# Replacing residues in a minibinder for a bacterial RCK C-terminal domain-containing protein

The target is a bacterial RCK C-terminal domain-containing protein.

Target sequence: MIAASYIFRFIRKGEIVLATNLSSVDAEIFEYYVKPGMKITKKPIKDLNFPTGAIIGGVVRGNESFITIGSTLIKPGDYAVVFSLPDAIHEVEVFFN

Starting binder: PSRIIKILVEQAEYLVNNGFKYYSPEIIAIFILAVMKIVKEDEKLFKKLEELAEEVIERIESQ

A model of the two together, with the target as the first chain:
């Protein structure tokens, strides 16, 4: 897995190096507008079986913004901020179809 | 820093403190690196993310 290899390069001989290798991080952060009926609205995050290659990194709701936890229920009208590895993008999209 | 960037950093901190029961350390590390890529010009936020990444790396090494 790209992630594991990338992390191990940062940990050699007890030294952590966060080099310019940041340019090789191939993950995307998306903002999804949440509509009624989307799968993402059906259950709290912990109960959705959301793709393991993605993380819901936050919610914008009206004038408020907040992190998500397992009990968070994403609602119509929200903008969901989603981090996703390339391989998980199409799985994530299922929740916002 | 924008509102979205601040939330991503707060989410990273939450995941490092609470998220290992739901997410592998590896995906949390990549999330932190992705956020670092966005905030690399903000010295304060970048340093915070470096500290979080170190905690995740220690977790991975202890497994």
């Amino acid at each position: 897995m790209i992630a594991a290899s990338y992390i191990f390069r940062f940990i050699r001989k007890g030294e952590i190096v966060l080099a310019t290798n940041l340019s090789s991080v191939d993950a995307e952060i998306f903002e999804y507008y949440v509509k009624p009926g989307m799968k993402i609205t059906k259950k709290p995050i912990k109960d959705l079986n959301f793709p393991t290659g993605a993380i819901i990194g936050g919610v914008v709701r009206g004038n408020e913004s907040f992190i998500t936890i397992g009990s968070t229920l994403i609602k119509p009208g929200d903008y969901a901020v989603v981090f996703s590895l390339p391989d998980a993008i199409h799985e994530v999209e299922v929740f916002f179809n | 820093p924008s509102r979205i960037i601040k939330i991503l950093v707060e989410q990273a901190e939450y995941l490092v403190n609470n998220g290992f029961k739901y997410y592998s350390p590896e995906i949390i590390a990549i999330f932190i690196l992705a956020v670092m890529k966005i905030v690399k010009e903000d010295e304060k936020l970048f340093k915070k993310l470096e500290e979080l990444a170190e905690e995740v790396i220690e977790r991975i090494e202890s497994q």

All structures and binding changes described here are computed predictions, with nothing measured at the bench.

## Round 1

With methionine in place of Ile7 and leucine in place of Ile38, the binder's predicted affinity increases. Ile7, in the first helix, rests against the target's Ser65 and Ile67. Methionine keeps these partners and also reaches Gly58, Phe66 and Val81, as suits a longer, flexible nonpolar chain. In the second helix, Leu38 only grazes target Ile29, which isoleucine meets more fully. Met7 is the likelier contributor, although its effect is not isolated. This design becomes the baseline.

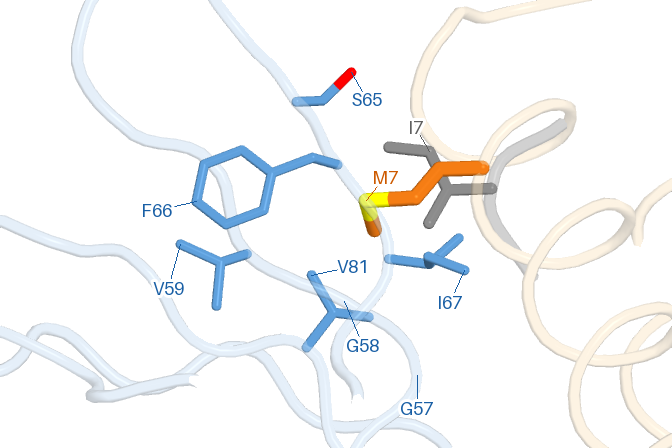
Methionine (orange) in place of Ile7 (gray), with target residues in blue, including Gly58, Ser65, Phe66, Ile67 and Val81. Here and below, any dashes link polar atoms that lie close in one sampled model; the text follows the consensus of the predictions, so the two can differ.

## Round 2

Valine in place of Ile57 leaves predicted affinity about the same. This third-helix position trades contact with target Phe10 for contact with Phe8. Either branched nonpolar side chain seems adequate beside these aromatic rings, and the baseline keeps isoleucine.

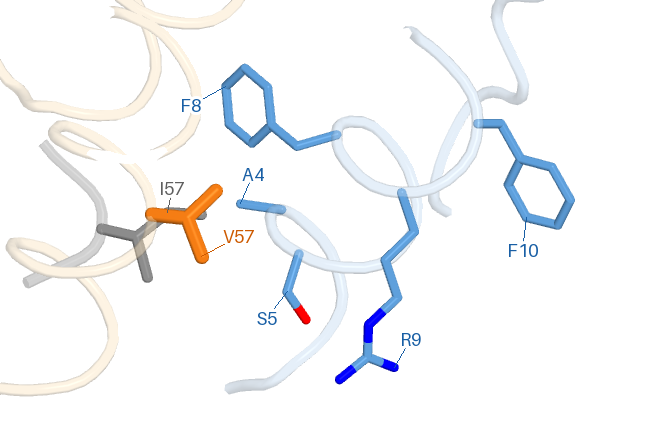
Valine in place of Ile57, near target Phe8 and Phe10.

## Round 3

Threonine in place of Ile5, leucine in place of Ile30 and glutamate in place of Lys37 together increase predicted affinity. Position 5 has no lasting target contact in either form. In the second helix, Leu30 stays against target Phe83 and Leu85 while exchanging Ile11 for Val25. Glu37 gives up lysine's contact with target Leu22 and its hydrogen bond to the Val25 backbone, meeting Ala4 instead.

The binder also repositions, bringing its Tyr22 against target Lys46. The gain cannot be assigned to one replacement, and all three enter the baseline.

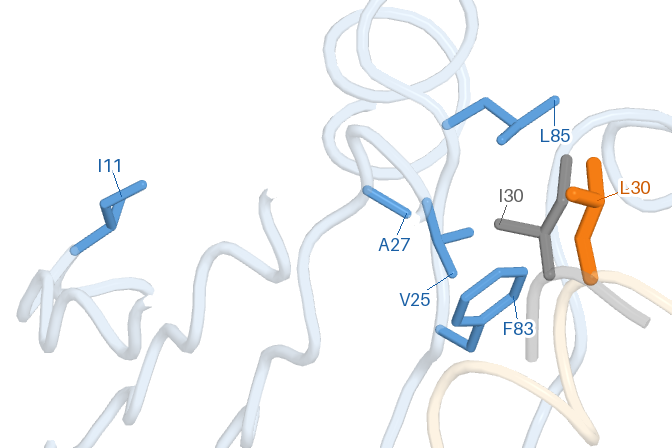
Leucine in place of Ile30, with target Ile11, Val25, Phe83 and Leu85.

## Round 4

Given serine in place of Gln11, phenylalanine in place of Ile28 and tyrosine in place of Phe31, predicted affinity decreases sharply. Gln11, in the first helix, lies against target Gly57 and Ile67 and hydrogen bonds to the side chain and backbone of Thr68. The shorter serine bonds to the Gly57 backbone instead.

In the second helix, Phe28 presses more fully on target Ile55, while Tyr31 retains Ile55 and Phe83 but loses Gly57. The binder shifts, and its Leu30 leaves target Phe83. Added bulk or a hydroxyl may fit this nonpolar patch poorly, but the causes are entangled. The baseline stands.

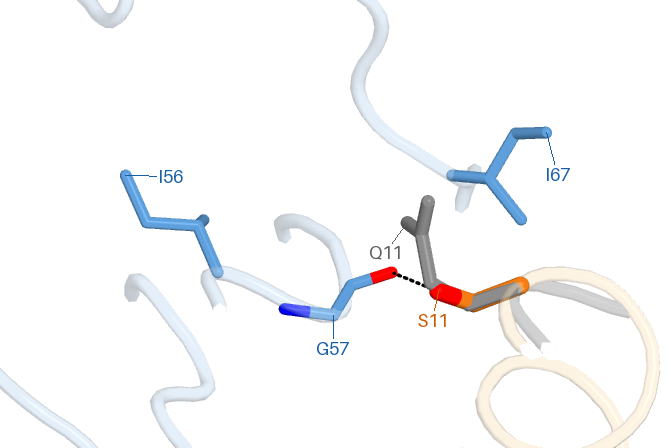
Serine in place of Gln11 near target Gly57 and Ile67, with the old binder overlaid on the new pose.

## Round 5

Asparagine in place of Gln11, methionine in place of Tyr22 and tryptophan in place of Phe31 bring a large decrease in predicted affinity. Asn11 swaps the bonds to target Thr68 for one to the Gly57 backbone. Met22, in the loop after the first helix, keeps target Gly70 but loses Lys46. Trp31 has the same partners as phenylalanine, though binder Leu8 loses target Gly57. The larger ring could be crowding its neighbours, but any of the three replacements may contribute. None is kept.

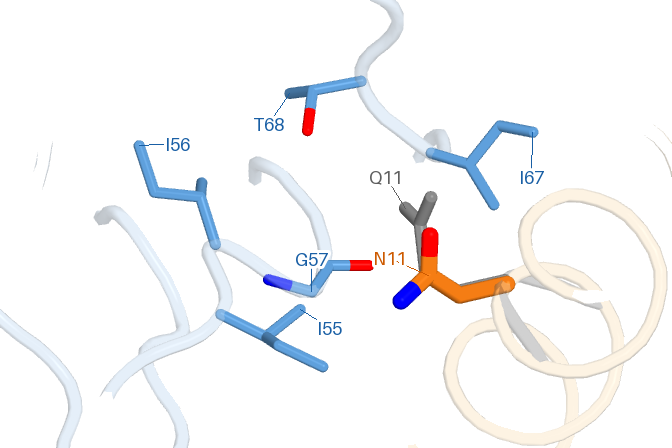
Asparagine in place of Gln11 near target Gly57, Ile67 and Thr68, with the old binder overlaid on the new pose.

## Round 6

With arginine in place of Leu8, predicted affinity decreases steeply. Leucine sits on target Gly57, whereas arginine only brushes Gly57 and Val81. The binder moves, separating its Ile4 from target Val60 and its Met7 from Val81. Glycine leaves room for a close approach to the target strand, and a long, charged side chain probably cannot settle there without shedding water it prefers to keep. Leu8 stays.

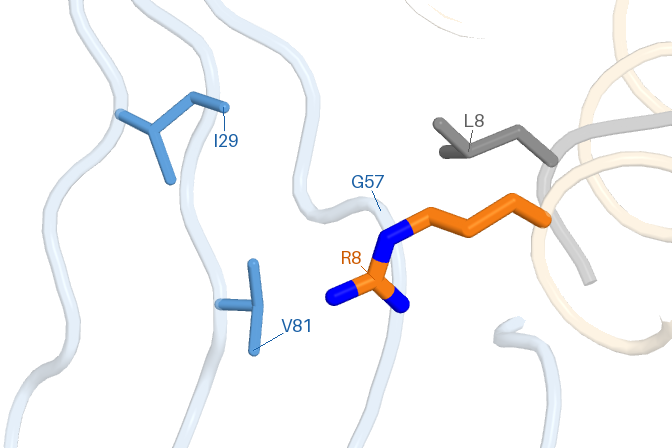
Arginine in place of Leu8, with target Ile29, Gly57 and Val81.

## Round 7

Alanine in place of Gln11 and isoleucine in place of Leu33 produce no appreciable change in predicted affinity. Alanine still touches target Gly57 but loses Ile67 and cannot reproduce the bonds to Thr68. In the second helix, Ile33 makes firmer contact with target Val25 than leucine does, and the binder shifts. Either Gln11's bonds contribute little or Ile33 compensates for them. The baseline is unchanged.

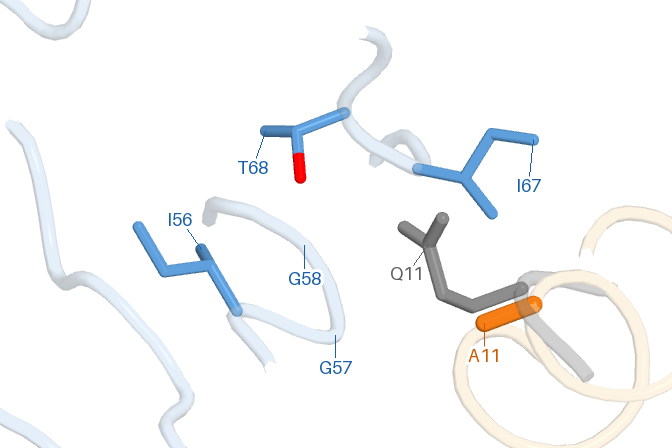
Alanine in place of Gln11, with target Gly57, Ile67 and Thr68.

## Round 8

On its own, alanine in place of Gln11 also holds predicted affinity roughly level. Again the position retains only target Gly57, and the pose adjusts. Ile33 is therefore not needed to compensate. A hydrogen bond at an interface often just replaces one to water, which may explain why the bonds to target Thr68 are dispensable. The baseline retains Gln11.

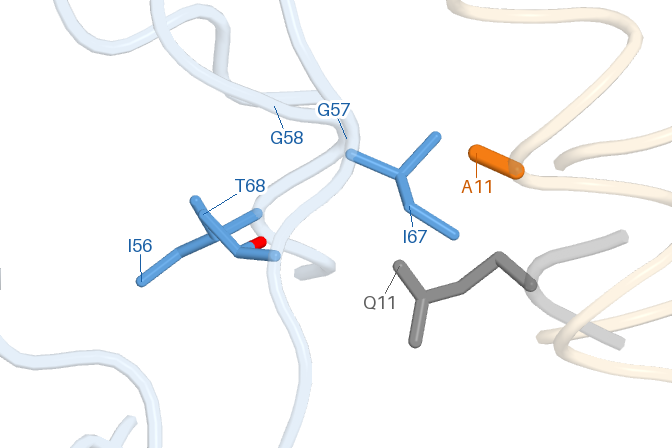
Alanine in place of Gln11, beside target Gly57, Gly58, Ile67 and Thr68.

## Round 9

Predicted affinity decreases with asparagine in place of Gln11 as the sole replacement. Asparagine stays against target Gly57 and Ile67 but bonds to the backbone of Ile56 and Gly57 instead of Thr68. Since alanine is tolerated, losing Thr68 is not a sufficient explanation. More plausibly, the shorter amide is held against the strand, where its new bonds fail to repay the cost of burying it.

The decrease is smaller than in round 5, suggesting that Met22, Trp31 or both add a penalty there. The baseline holds.

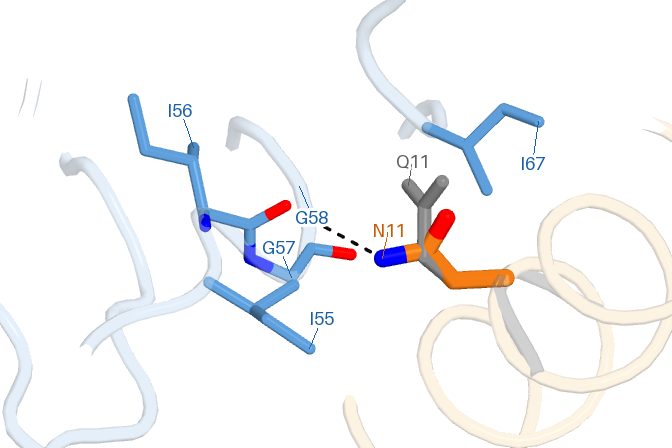
Asparagine in place of Gln11 near target Ile56, Gly57 and Ile67, with the old binder overlaid on the new pose.

## Round 10

Glutamate in place of Arg3 makes little difference to predicted affinity. Arginine, near the start of the first helix, hydrogen bonds to the backbone of target Asn63, while glutamate just skims Ser65. Tolerance of both a lost bond and a reversed charge suggests a peripheral position. The replacement is not adopted.

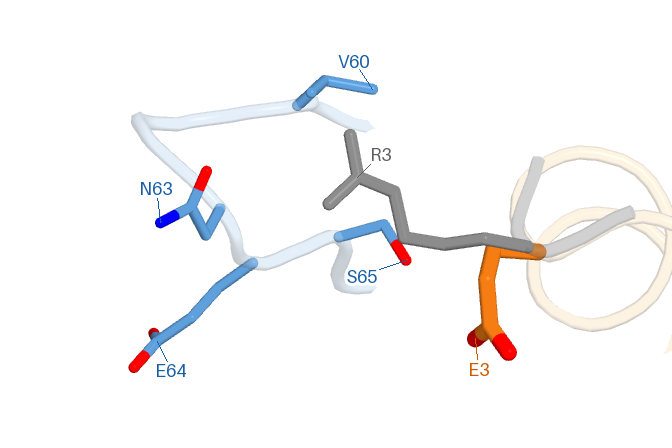
Glutamate in place of Arg3, near target Asn63, Glu64 and Ser65.

## Round 11

Under proline in place of Ile28 and aspartate in place of Glu37, predicted affinity decreases greatly. Position 28 remains in marginal contact with target Ile55, and the shorter Asp37 loses target Ala4. As the binder shifts, its Tyr22, Ile27 and Leu30 part from target Lys46, Phe83 and Val25, respectively. Proline lacks the backbone hydrogen used in helical bonding and may distort the second helix, though aspartate could share the blame. Both are discarded.

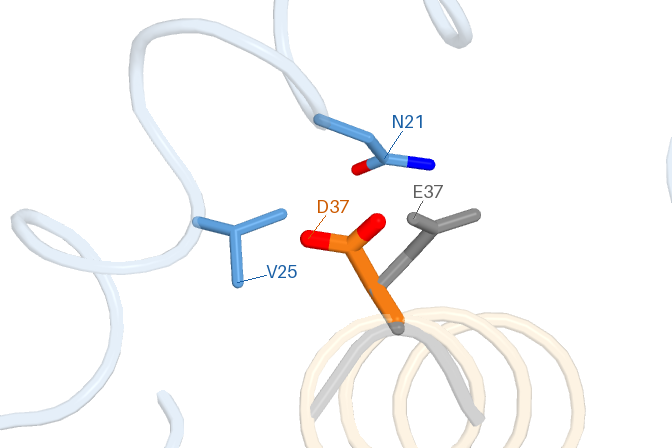
Aspartate in place of Glu37 near target Asn21 and Val25, with the old binder overlaid on the new pose.

## Round 12

Proline in place of Phe20 increases predicted affinity. Neither side chain makes sustained contact with the target, so the effect appears indirect. The pose changes, and neighbouring loop residues gain partners: binder Tyr22 meets target Ile45 and hydrogen bonds to the Gly70 backbone, while binder Tyr23 bonds to the Ile56 backbone.

Proline restricts backbone rotation and may hold this loop in a shape that presents the tyrosines well. Although binder Ile4 loses target Val60 and binder Leu30 loses Val25, Pro20 joins the baseline.

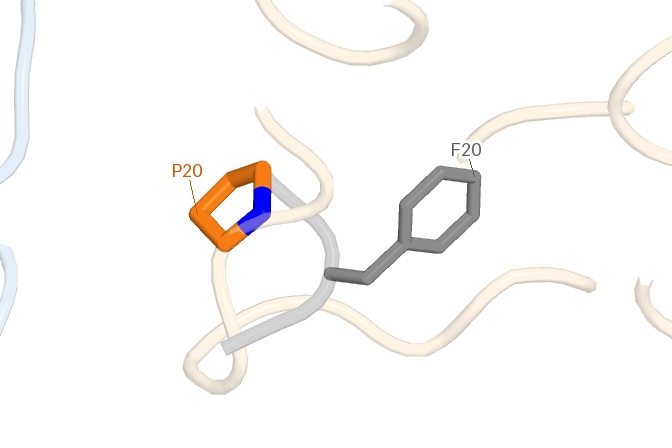
Proline in place of Phe20, with the old binder overlaid on the new pose and no target residue close enough to draw.

## Round 13

With alanine in place of Gln11, valine in place of Ile32 and isoleucine in place of Leu33, predicted affinity is essentially unchanged. Ala11 keeps target Gly57 and Ile67 without bonding to Thr68. Position 32 stays clear of the target, and position 33 moves from a glancing contact with target Ile7 onto Val25. In the shifted pose, binder Glu37 meets target Leu22 and hydrogen bonds to Ser24. These additions bring no net benefit, so the baseline remains.

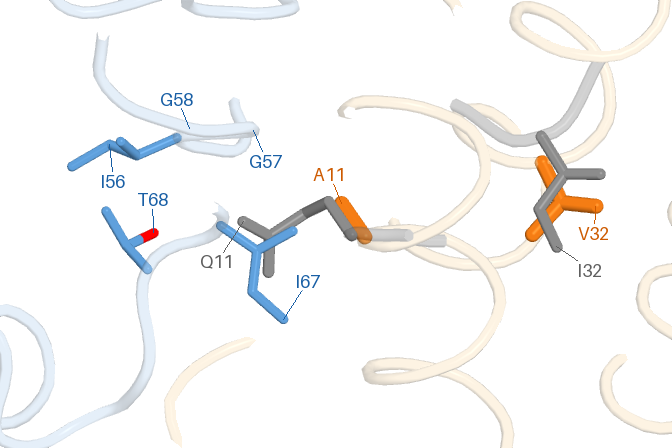
Alanine in place of Gln11 and valine in place of Ile32, with target Gly57, Ile67 and Thr68.

## Round 14

Proline in place of Arg3, threonine in place of Ile27 and glutamate in place of Leu33 leave predicted affinity near the baseline. Pro3 loses the bond to target Asn63, and Glu33 lies against target Val25. Ile27, early in the second helix, covers target Gly53, Ala54, Ile55, Phe83 and Leu85. Threonine, also branched but smaller and polar, keeps all except Leu85 and bonds to the Thr52 backbone.

The binder shifts, and its Leu15 leaves target Ile55. The new bond may offset the lost nonpolar contact, but nothing is carried forward.

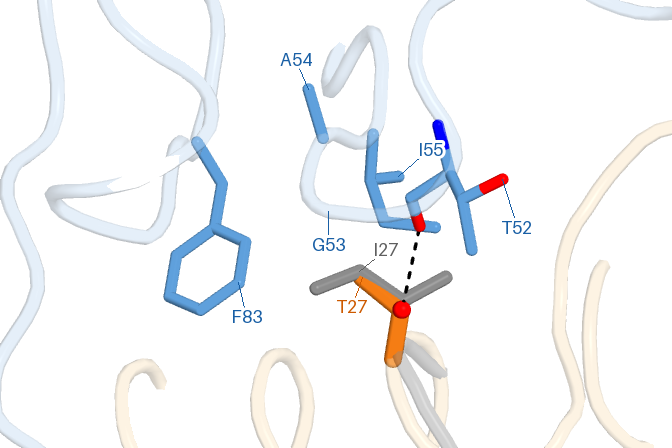
Threonine in place of Ile27 near target Thr52, Gly53, Ile55 and Phe83, with the old binder overlaid on the new pose.

## Round 15

Tested alone, isoleucine in place of Leu33 has no clear effect on predicted affinity. It again exchanges a light touch on target Ile7 for closer contact with Val25. That contact seems to add little, and the baseline keeps leucine.

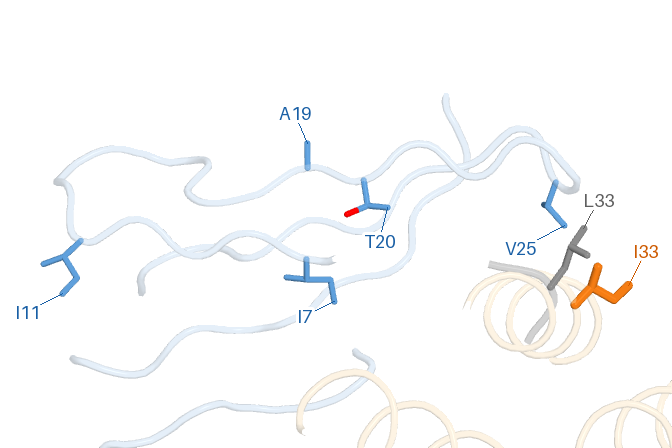
Isoleucine in place of Leu33, with target Ile7, Ile11 and Val25.

## Round 16

Predicted affinity holds steady with tyrosine in place of Arg3, valine in place of Ile4 and leucine in place of Glu10, all in the first helix. Tyr3 trades the bond to target Asn63 for contact with Ser65, and Val4 preserves contact with target Val81. Leu10 engages target Ile67 less than glutamate does, so a more hydrophobic residue does not guarantee closer packing. The baseline is retained.

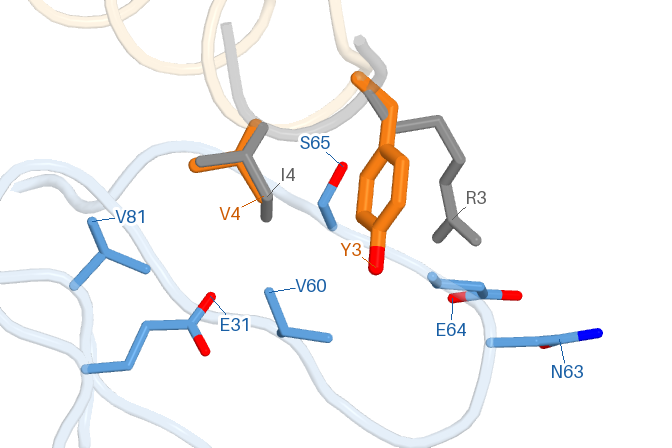
Valine in place of Ile4 and tyrosine in place of Arg3, with target Asn63, Ser65 and Val81.

## Round 17

Glutamate in place of Arg3, now on the Pro20 baseline, leaves predicted affinity much as it is. The bond to target Asn63 again gives way to slight contact with Ser65, and a shift returns binder Ile4 to target Val60. Position 3 still looks permissive, and arginine stays.

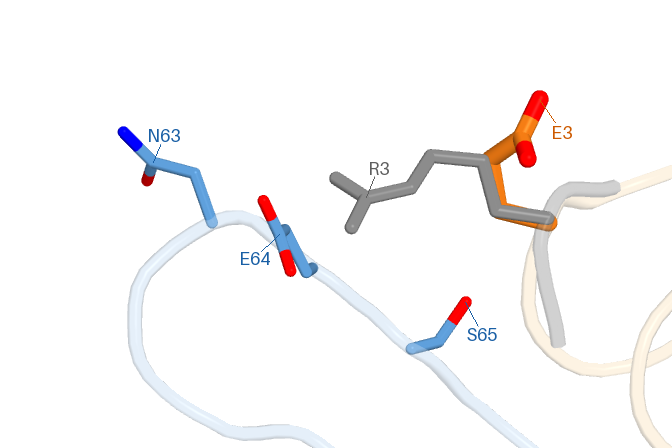
Glutamate in place of Arg3, alongside target Asn63, Glu64 and Ser65.

## Round 18

With alanine in place of Ile28, lysine in place of Glu58 and leucine in place of Ile60, predicted affinity decreases markedly. Position 28 still only grazes target Ile55. In the third helix, position 58 remains away from the target, while Leu60 gains contact with target Phe10. The binder moves, but these contacts do not explain the loss.

Every design that alters Ile28 fares much worse, hinting that it supports the binder's own fold, although it never changes alone. The baseline stands.

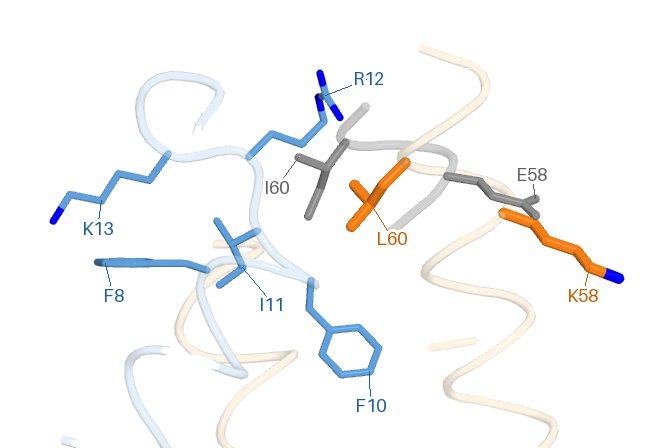
Leucine in place of Ile60 and lysine in place of Glu58, with target Phe8, Phe10 and Arg12.

## Round 19

Glutamate in place of Arg3 and lysine in place of Arg59 give about the same predicted affinity. Glu3 again drops the bond to target Asn63 and brushes Ser65, while binder Ile4 exchanges target Val81 for Val60. Lys59 preserves a positive charge at a third-helix position with no regular target partner. Neither replacement is kept.

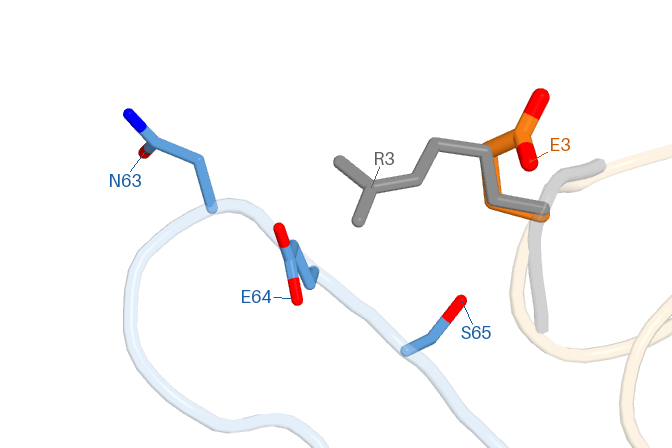
Glutamate in place of Arg3, shown with target Asn63, Glu64 and Ser65.

## The resulting design

The best design is the baseline from round 12, carrying Thr5, Met7, Pro20, Leu30, Glu37 and Leu38. Its predicted affinity is far above the starting binder's, and its interface is modelled with confidence.

Final binder: PSRITKMLVEQAEYLVNNGPKYYSPEIIALFILAVMELVKEDEKLFKKLEELAEEVIERIESQ

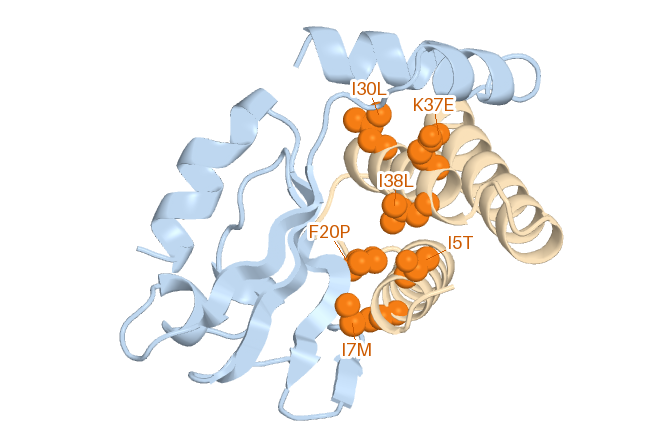
The final complex, with the target in pale blue, the binder in pale orange and side chains that differ from the start as orange spheres.

## What the target wants from a binder

The predictions favor close nonpolar coverage of the target strand from Ile55 to Gly58, together with nearby Ile67, Val81, Phe83 and Leu85. The binder's first helix supplies a long, flexible Met7 and an uncharged Leu8, flanked by Ile4, Tyr14 and Leu15. Its second helix supplies Ile27, Leu30, Phe31 and Ala34 around target Phe83. Between them, the favored loop has proline at position 20, with Tyr22 and Tyr23 providing both packing and hydrogen bonds to the target backbone.

Binder position 11 accepts glutamine or alanine, and positions 3 and 33 tolerate varied chemistry. Valine serves at position 57, and valine at 4 and threonine at 27 are tolerated in the combinations tried.

The predictions most directly disfavor arginine at binder position 8 and asparagine at position 11. They also argue for avoiding serine at 11 and for keeping Tyr22, Ile28 and Phe31, although that evidence comes only from combined replacements.